# Minibinder variants against a bacterial nucleotidyltransferase family protein

The target is a nucleotidyltransferase family protein from bacteria.

Target sequence: MEAEPPRVATVCAALNRAKARYLVIGGIACILHGYARATDDIDILIERTEANAARVLQSLARVGYGFAGVWSPAELLKKPVTIIGDDPRVDIFTVAWKVKYELAAPNASTVQVNGVRIPLISIDDLIETKRTGRLQDAADIEVLEEIRRRGS

Starting binder sequence: HILSQEEKEEIFNNYIEMFEYLAEYAEEVTDDLAEILENLAEEYGFLEEDGEFTSEDFEKFQDALLEEIKEEFGEDSPAYEYFKRLRRL

Here is the predicted structure of the unmutated complex.
């Protein structure tokens, strides 16, 4: 079963309740900006602090992902990405290519999915996470640039 | 699509910058990553100004880079996992 808005909303609702500092990125962010594409995972970019990592891990545990005993906040912070769960997987990034939470958060927007506020990476910063040179990423950038042009 | 010289320079600098960010997580691997990148860039002609280097050529270059990271640091290493997951973003 693919990661779809209801499951994204469930994860985000838990994160919001704990006051976690995070942004939705990746394929879900593309979809929320109006770019329909397939995606398998829920990708989030988080503030890299122990207090925030604890909020994120506790939130995921409450909605059925992993044990706190498998991941400590300190262990999560030692990796640029941590993968939690398996349907859908949640990828927790502390840096996405060259984009960090602290730099992206002031530009972020909020969208609602099933009544849940979703903190969404800005289209500008989303594009920056895709400047990898890969063919698929370049294709994504072309679509996102067109969406940005129409929306400005 | 043939990558312009500006695109190639930006991509290369982004990799170097990303490796500098990885130093915050694992300092001892950063020099090895930069060396792997430089060797592969030379091997694939990525840095040659006169050549035609397409997005498809770059995809092969990135596949080789990911494989070298796997061989050097291991399939379970944070570096390999990170670059694998970045490709799925």
């Amino acid at each position: 079963m693919e990661a779809e808005p209801p499951r994204v909303a469930t994860v985000c609702a838990a994160l919001n309740r704990a006051k976690a500092r995070y942004l939705v990125i990746g394929g879900i962010a593309c979809i929320l900006h109006g770019y329909a594409r397939a995606t398998d995972d829920i990708d989030i970019l988080i503030e890299r602090t122990e207090a925030n990592a604890a909020r994120v891990l506790q939130s995921l545990a409450r909605v059925g992902y992993g044990f706190a005993g498998v991941w400590s906040p300190a262990e999560l912070l030692k990796k640029p990405v941590t993968i939690i769960g398996d349907d859908p997987r949640v990828d927790i990034f502390t840096v996405a290519w060259k984009v960090k939470y602290e730099l992206a958060a002031p530009n972020a927007s909020t969208v609602q999915v099933n009544g849940v506020r979703i903190p969404l990476i800005s289209i500008d910063d989303l594009i920056e996470t895709k400047r990898t040179g890969r063919l698929q990423d370049a294709a994504d950038i072309e679509v996102l640039e067109e969406i940005r042009r129409r929306g400005s | 699509h043939i990558l312009s010289q500006e695109e190639k320079e930006e991509i290369f600098n982004n990799y170097i910058e990303m490796f500098e960010y990885l130093a915050e997580y694992a300092e001892e691997v950063t020099d090895d990553l930069a060396e792997i990148l430089e060797n592969l860039a030379e091997e694939y002609g990525f840095l040659e100004e006169d050549g035609e280097f397409t997005s498809e050529d770059f995809e092969k270059f990135q596949d080789a880079l990911l494989e070298e990271i796997k061989e050097e640091f291991g399939e379970d290493s944070p570096a390999y996992e990170y670059f694998k997951r970045l490709r799925r973003l």

Every structure and outcome here is a computational prediction about the interface, and none comes from a laboratory measurement.

## The binder's C-terminus and first helix

L89F, at the binder's last residue, is expected to hurt a great deal. The starting leucine nestles among target I25, G26, D43 and F93, and its backbone hydrogen bonds to target K130. With phenylalanine there, the complex cannot be modelled reliably, so there are no new contacts to compare. The site may be too tight for a rigid ring, even though both side chains are hydrophobic. The starting sequence remains the working design.

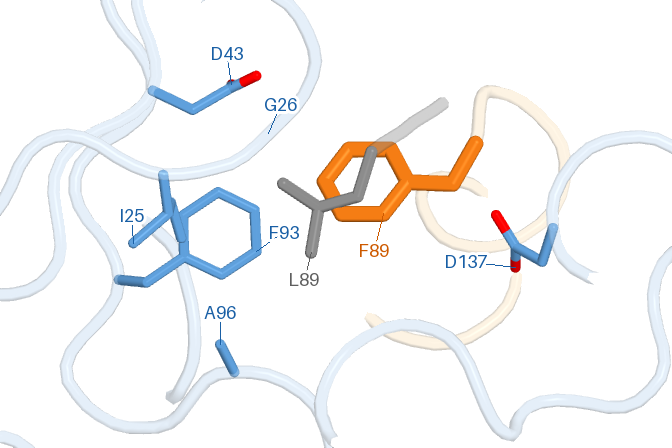
L89F with the old side chain in gray, the new one in orange, and target residues including I25, G26, D43 and F93 in blue. Dashes in these pictures mark polar contacts in a single prediction; the text goes by what most predictions agree on, which may be fewer bonds.

Predicted affinity is higher with A23G, in binder helix 1. Neither alanine nor glycine makes a lasting contact with the target. Elsewhere, binder E17 and P78 come to rest against target K98 and K79, respectively, while the backbone of binder E24 loses a hydrogen bond to target R48. Glycine usually destabilizes a helix, and these shifts do not clearly explain the gain, though a small adjustment in how the helix sits is possible. A23G enters the working design.

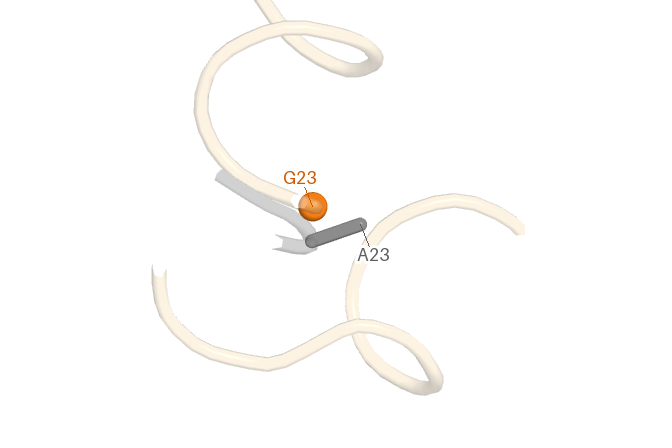
A23G, with no target residue near enough to be drawn.

## Around target R134 and the binder's tail

Q62L, in binder helix 3, is expected to help greatly. Glutamine lies against target R134 and hydrogen bonds to the backbone of target T132. Leucine gives up that bond but stays against R134, whose long hydrocarbon stem can make a good partner for a nonpolar group. Binder Y15 now touches T132 and hydrogen bonds to its backbone, and binder S55 meets target L135. The gain may come from better nonpolar contact, with Y15 taking over the polar role. Q62L is kept.

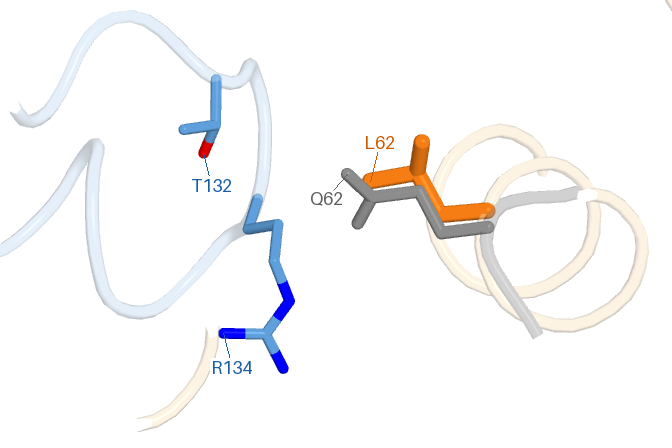
Q62L beside target T132 and R134.

With L62Y, predicted affinity is lower. Tyrosine still leans on target R134, and binder F58 and E59 join it there. In helix 4, binder R85 gains a salt bridge to target D43, but binder E81 and R85 both lose target I83, and binder Y82 loses target V95. Accommodating the larger ring may disturb the fit at a distance. The working design keeps leucine.

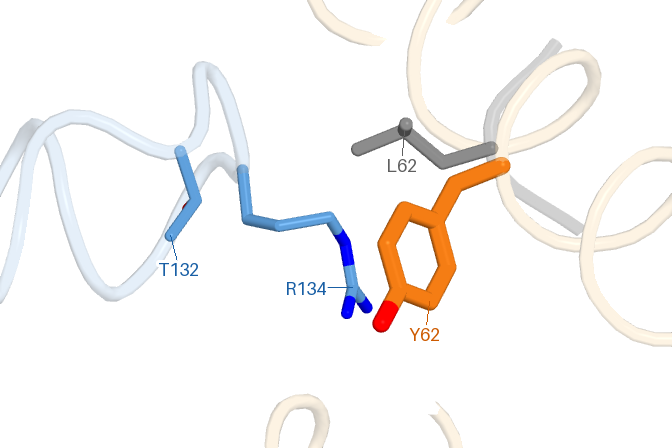
L62Y beside target T132 and R134.

L89R is also expected to hurt. The binder's terminal residue leaves the site formed by target I25, G26, D43 and F93, and its backbone hydrogen bond moves from target K130 to R134. Helix 4 picks up other contacts, including a salt bridge from binder R85 to target D43, but loses some with target I83 and V95. Although acidic target residues are nearby, the new arginine pairs with none of them. Together with L89F, this suggests that the site prefers a moderately sized aliphatic side chain, and L89 stays.

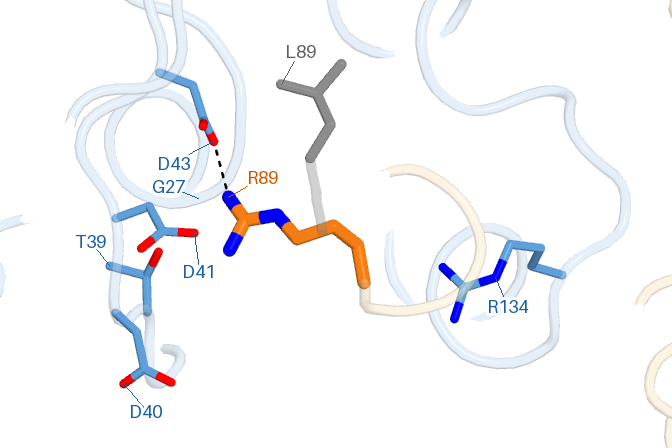
L89R, with the old binder laid onto the new pose, near target G27, D40, D41, D43 and R134.

Predicted affinity is much lower for L62E. Glutamate keeps the contact with target R134 and adds a salt bridge to it, which looks attractive in isolation. However, binder Y15 loses both its contact and its hydrogen bond with target T132, and new contacts to T132 from binder I11 and F58 apparently do not compensate. A charged group pays heavily for shedding water, and one ion pair may not cover that cost. Leucine, the only purely hydrocarbon side chain of the four seen here, remains.

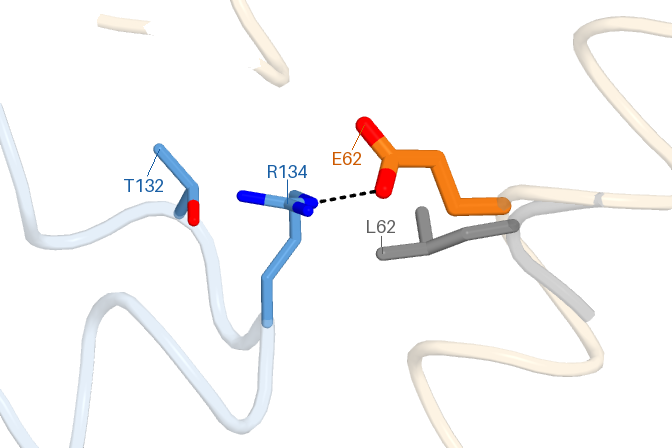
L62E beside target T132 and R134.

## Along target V95 to K100 and beside L135

Y21I, in binder helix 1, is expected to help. Tyrosine spans target V95, K98 and K100, whereas isoleucine reaches only V95 and K98. At the same time, binder M18 gains a contact with V95. The smaller side chain may let the helix settle more closely on this nonpolar patch, in which case a close fit matters more than reach. The working design now carries A23G/Q62L/Y21I.

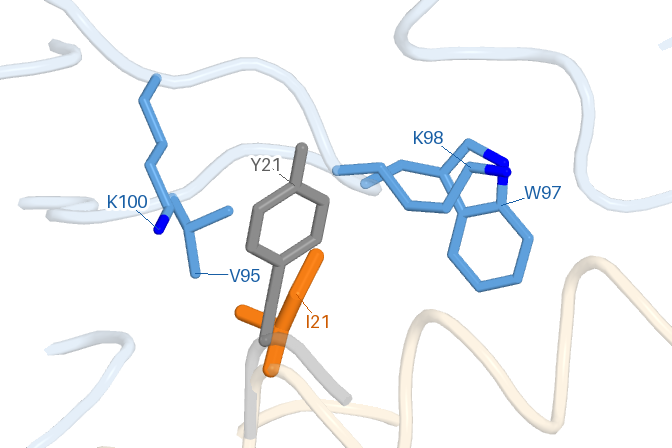
Y21I near target V95, W97, K98 and K100.

E59D, in binder helix 3, leaves predicted affinity about the same. Glutamate forms a salt bridge with target R134, touches target L135 and hydrogen bonds to the L135 backbone. The shorter aspartate loses the salt bridge but preserves both L135 interactions. Elsewhere, the backbone of binder L89 gains hydrogen bonds to target G27 and R37, while binder M18 slips away from target V95 and K98. The salt bridge seems dispensable, or its loss is offset. The working design is unchanged.

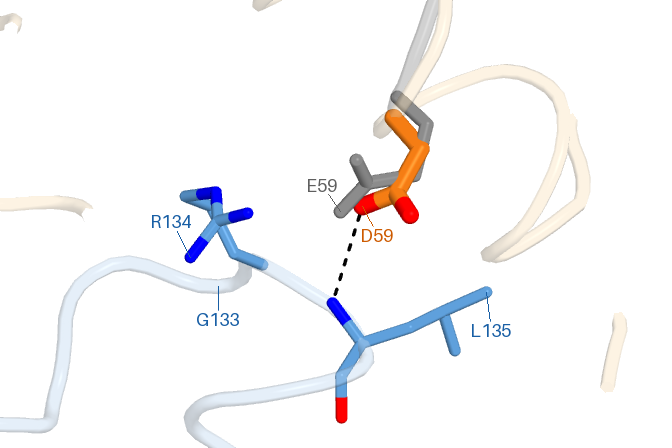
E59D beside target G133, R134 and L135.

For M18F, predicted affinity is lower. Methionine in binder helix 1 touches target V95, W97 and K98, while phenylalanine meets only W97. Binder I11 and N14 gain contacts near target G133 and R131, but binder E81 loses target I83 and binder L89 loses its hydrogen bond to target K130. A flexible chain probably follows the surface around W97 better than a rigid ring does, so M18 is retained.

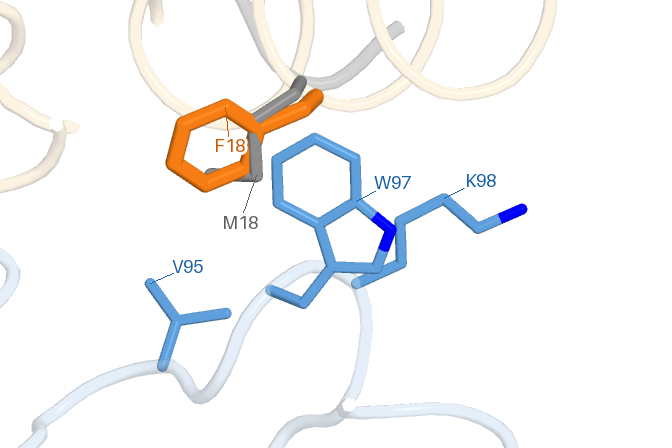
M18F near target V95, W97 and K98.

The pair M18F/R87Q is expected to hurt badly. Binder F18 again touches only target W97. In helix 4, glutamine keeps the contact that binder R87 makes with target R134 and removes the close approach of two positive charges. That ought to be favorable electrostatically, yet the pair fares worse than M18F alone. R87Q appears to add a cost in this combination, which the contacts do not explain. Neither substitution is adopted.

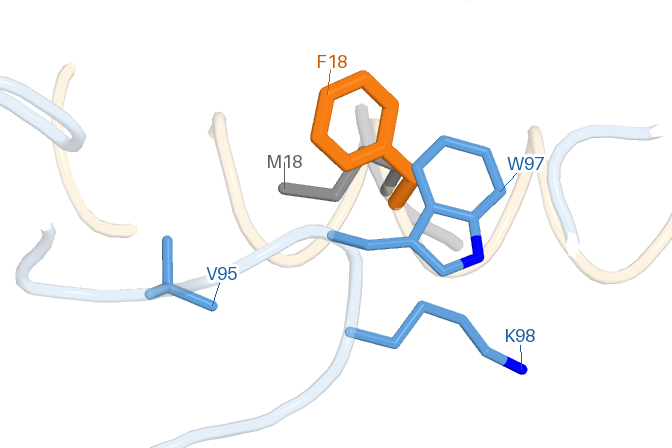
M18F, from the M18F/R87Q variant, near target V95, W97 and K98.

E24W, in binder helix 1, lowers predicted affinity. Glutamate makes a salt bridge with target K100. Tryptophan merely rests against that lysine, although its backbone gains a hydrogen bond to target R48, and binder M18 loses target V95 and K98. Between two basic target residues, an acid is probably more useful than a large aromatic surface. E24 stays.

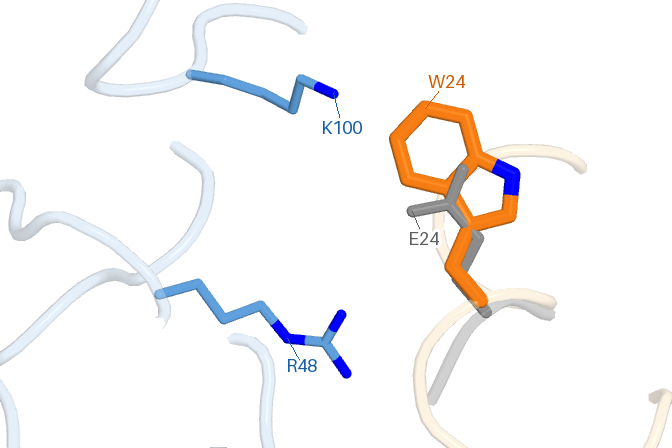
E24W near target R48 and K100.

M18F/E59D is expected to hurt as well. Each position behaves as it does alone: binder F18 keeps only target W97, and binder D59 holds target L135 without bridging to R134. The backbone of binder R87 gains a hydrogen bond to R134, while binder E81 loses its salt bridge to target K79. Given the two single variants, M18F is the likelier source of the loss. The pair is set aside.

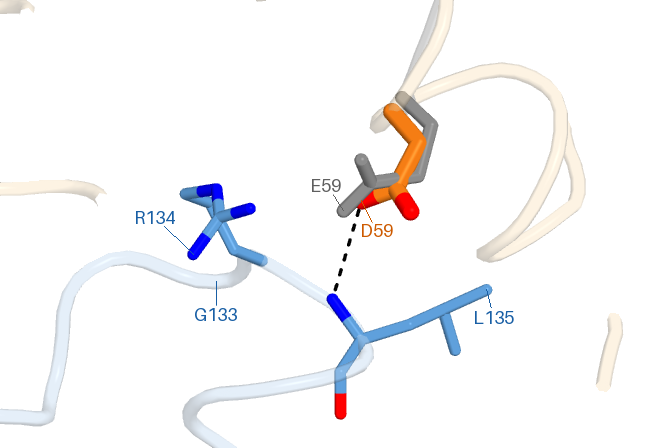
E59D, from the M18F/E59D variant, beside target G133, R134 and L135.

Predicted affinity falls sharply with Y25P. This helix 1 tyrosine lies among target R48, K78, K79, P80, T94 and V95, and hydrogen bonds to T94. Proline only grazes R48. It offers neither the broad ring nor the hydroxyl, and because it lacks a backbone amide hydrogen, it may also distort the helix. The variant cannot separate these effects, but it points to Y25 as an anchor, and tyrosine is kept.

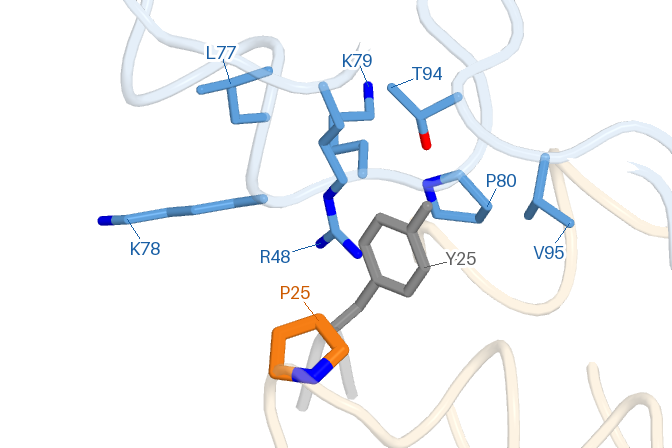
Y25P near target R48, K78, K79, P80, T94 and V95.

E59D/R87Q makes no appreciable difference to predicted affinity. Binder D59 keeps its interactions with target L135, and binder Q87 stays against target R134, so a salt bridge and a like-charge pairing with that arginine disappear together. Binder E56 gains L135, and binder M18 loses target V95 and K98. Since E59D alone is also neutral, R87Q shows no benefit here, and its apparent cost alongside M18F seems to depend on context. The working design stays as it is.

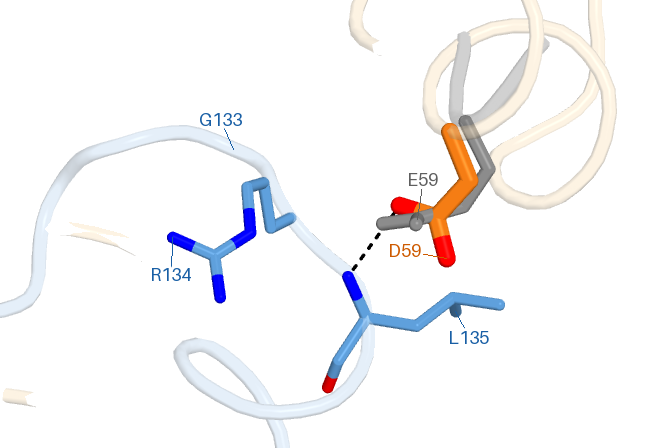
E59D, from the E59D/R87Q variant, beside target G133, R134 and L135.

E59W is expected to hurt severely. Tryptophan touches target R134 and L135 but makes neither the salt bridge nor the hydrogen bond to the L135 backbone, and binder S55 loses L135 too. Aspartate does without the salt bridge at no evident cost, so the missing hydrogen bond or the added bulk is the more likely problem. A carboxylate can accept a bond from a backbone amide, whereas an indole is poorly suited to that role. The substitution is dropped.

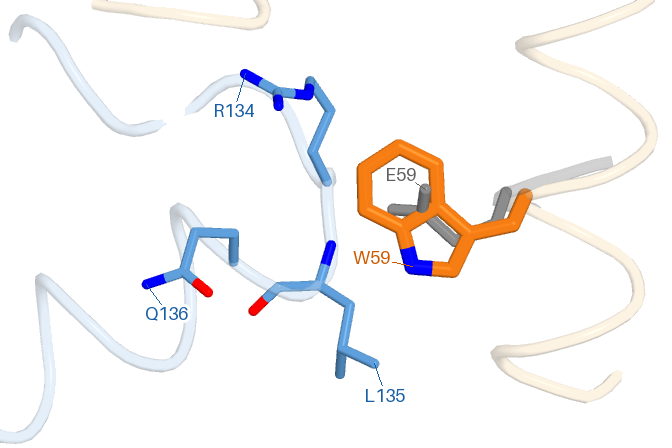
E59W beside target R134, L135 and Q136.

## Near target I83 and the T132 loop

With E81I, in binder helix 4, predicted affinity is essentially unchanged. Glutamate forms a salt bridge with target K79 and touches target I83, while isoleucine only brushes target V81 and I83. The ion pair probably contributes little, as is common where charges remain exposed to water. The working design retains E81.

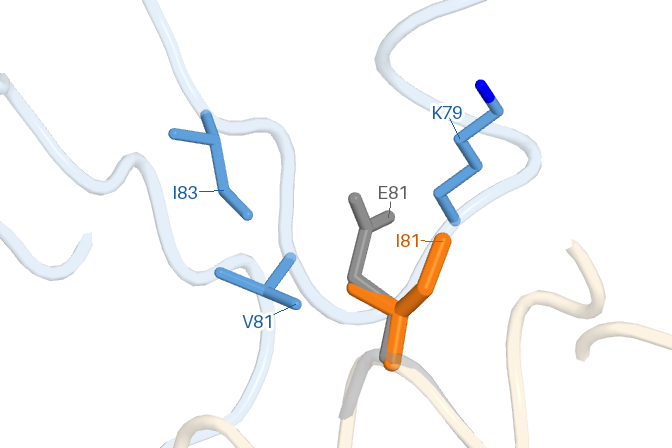
E81I near target K79, V81 and I83.

I11L/E59D is expected to help. In helix 1, binder I11 has only a glancing contact with target G133, and leucine makes similarly light contact with T132 and G133. Binder D59 again keeps target L135 and gives up the R134 salt bridge. The backbone of binder L89 gains a hydrogen bond to the backbone of target G27, while binder M18 loses target V95 and K98 and binder S55 loses L135. E59D alone is neutral, which points to I11L or to the combination, but I11L is not tested alone and the contacts offer no clear reason for the gain. Both substitutions are carried forward.

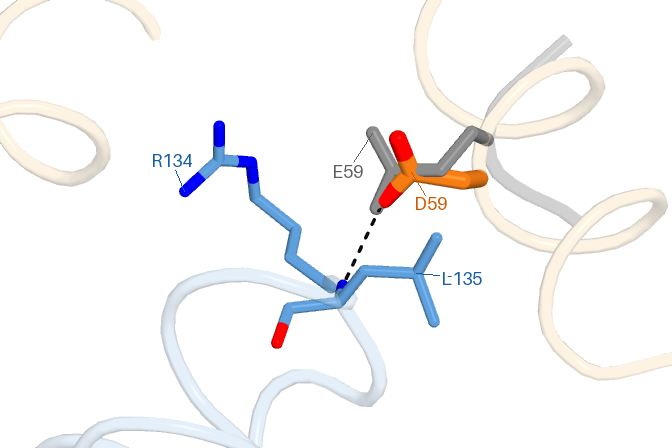
E59D, from the I11L/E59D variant, beside target R134 and L135.

## The interface as a whole

The best design overall is I11L/Y21I/A23G/E59D/Q62L. Its predicted affinity is much higher than that of the starting binder, and its interface is modelled with confidence.

Final binder sequence: HILSQEEKEELFNNYIEMFEILGEYAEEVTDDLAEILENLAEEYGFLEEDGEFTSEDFDKFLDALLEEIKEEFGEDSPAYEYFKRLRRL

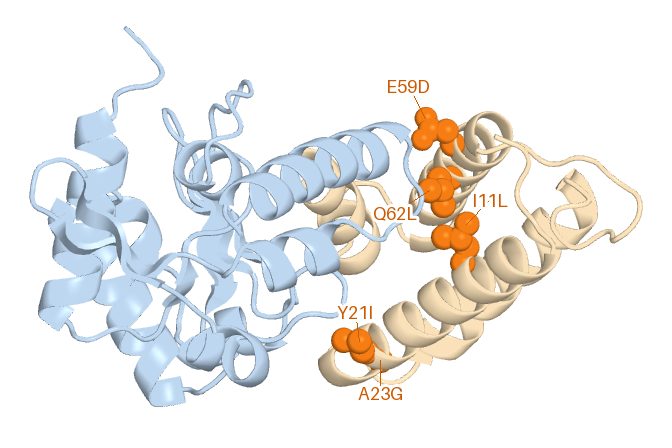
The final complex, with the target in pale blue, the binder in pale orange, and side chains that differ from the start as orange spheres.

Along binder helix 1, the predictions favor Y25 against target K78 to P80, T94 and V95, a flexible M18 against target W97, a compact I21 on target V95 and K98, and an acid at position 24 facing target K100. Leucine at 11, together with D59, and glycine at 23 are also favored, for reasons that remain unclear.

At the target's T132 to L135 segment, they favor leucine at binder position 62, with binder Y15 bonded to the T132 backbone, and either aspartate or glutamate at position 59 to engage the L135 backbone. At the C-terminus, they favor binder L89 in the site around target I25 and F93. Binder Y82 also lies against target P80, V81, F93 and V95, while binder R85 and R88 pair with target aspartates among D40, D41 and D91, although no variant tests these three positions.

The predictions argue against the larger aromatic replacements tried at binder positions 18, 24, 59, 62 and 89, against proline at 25, and against glutamate at 62 or arginine at 89. Adding a salt bridge to target R134 or removing a like charge beside it brings no predicted gain in these variants. What the models favor is a close fit by moderately sized nonpolar side chains, with Y25 and the hydrogen bonds to the target's backbone at T132 and L135 kept in place.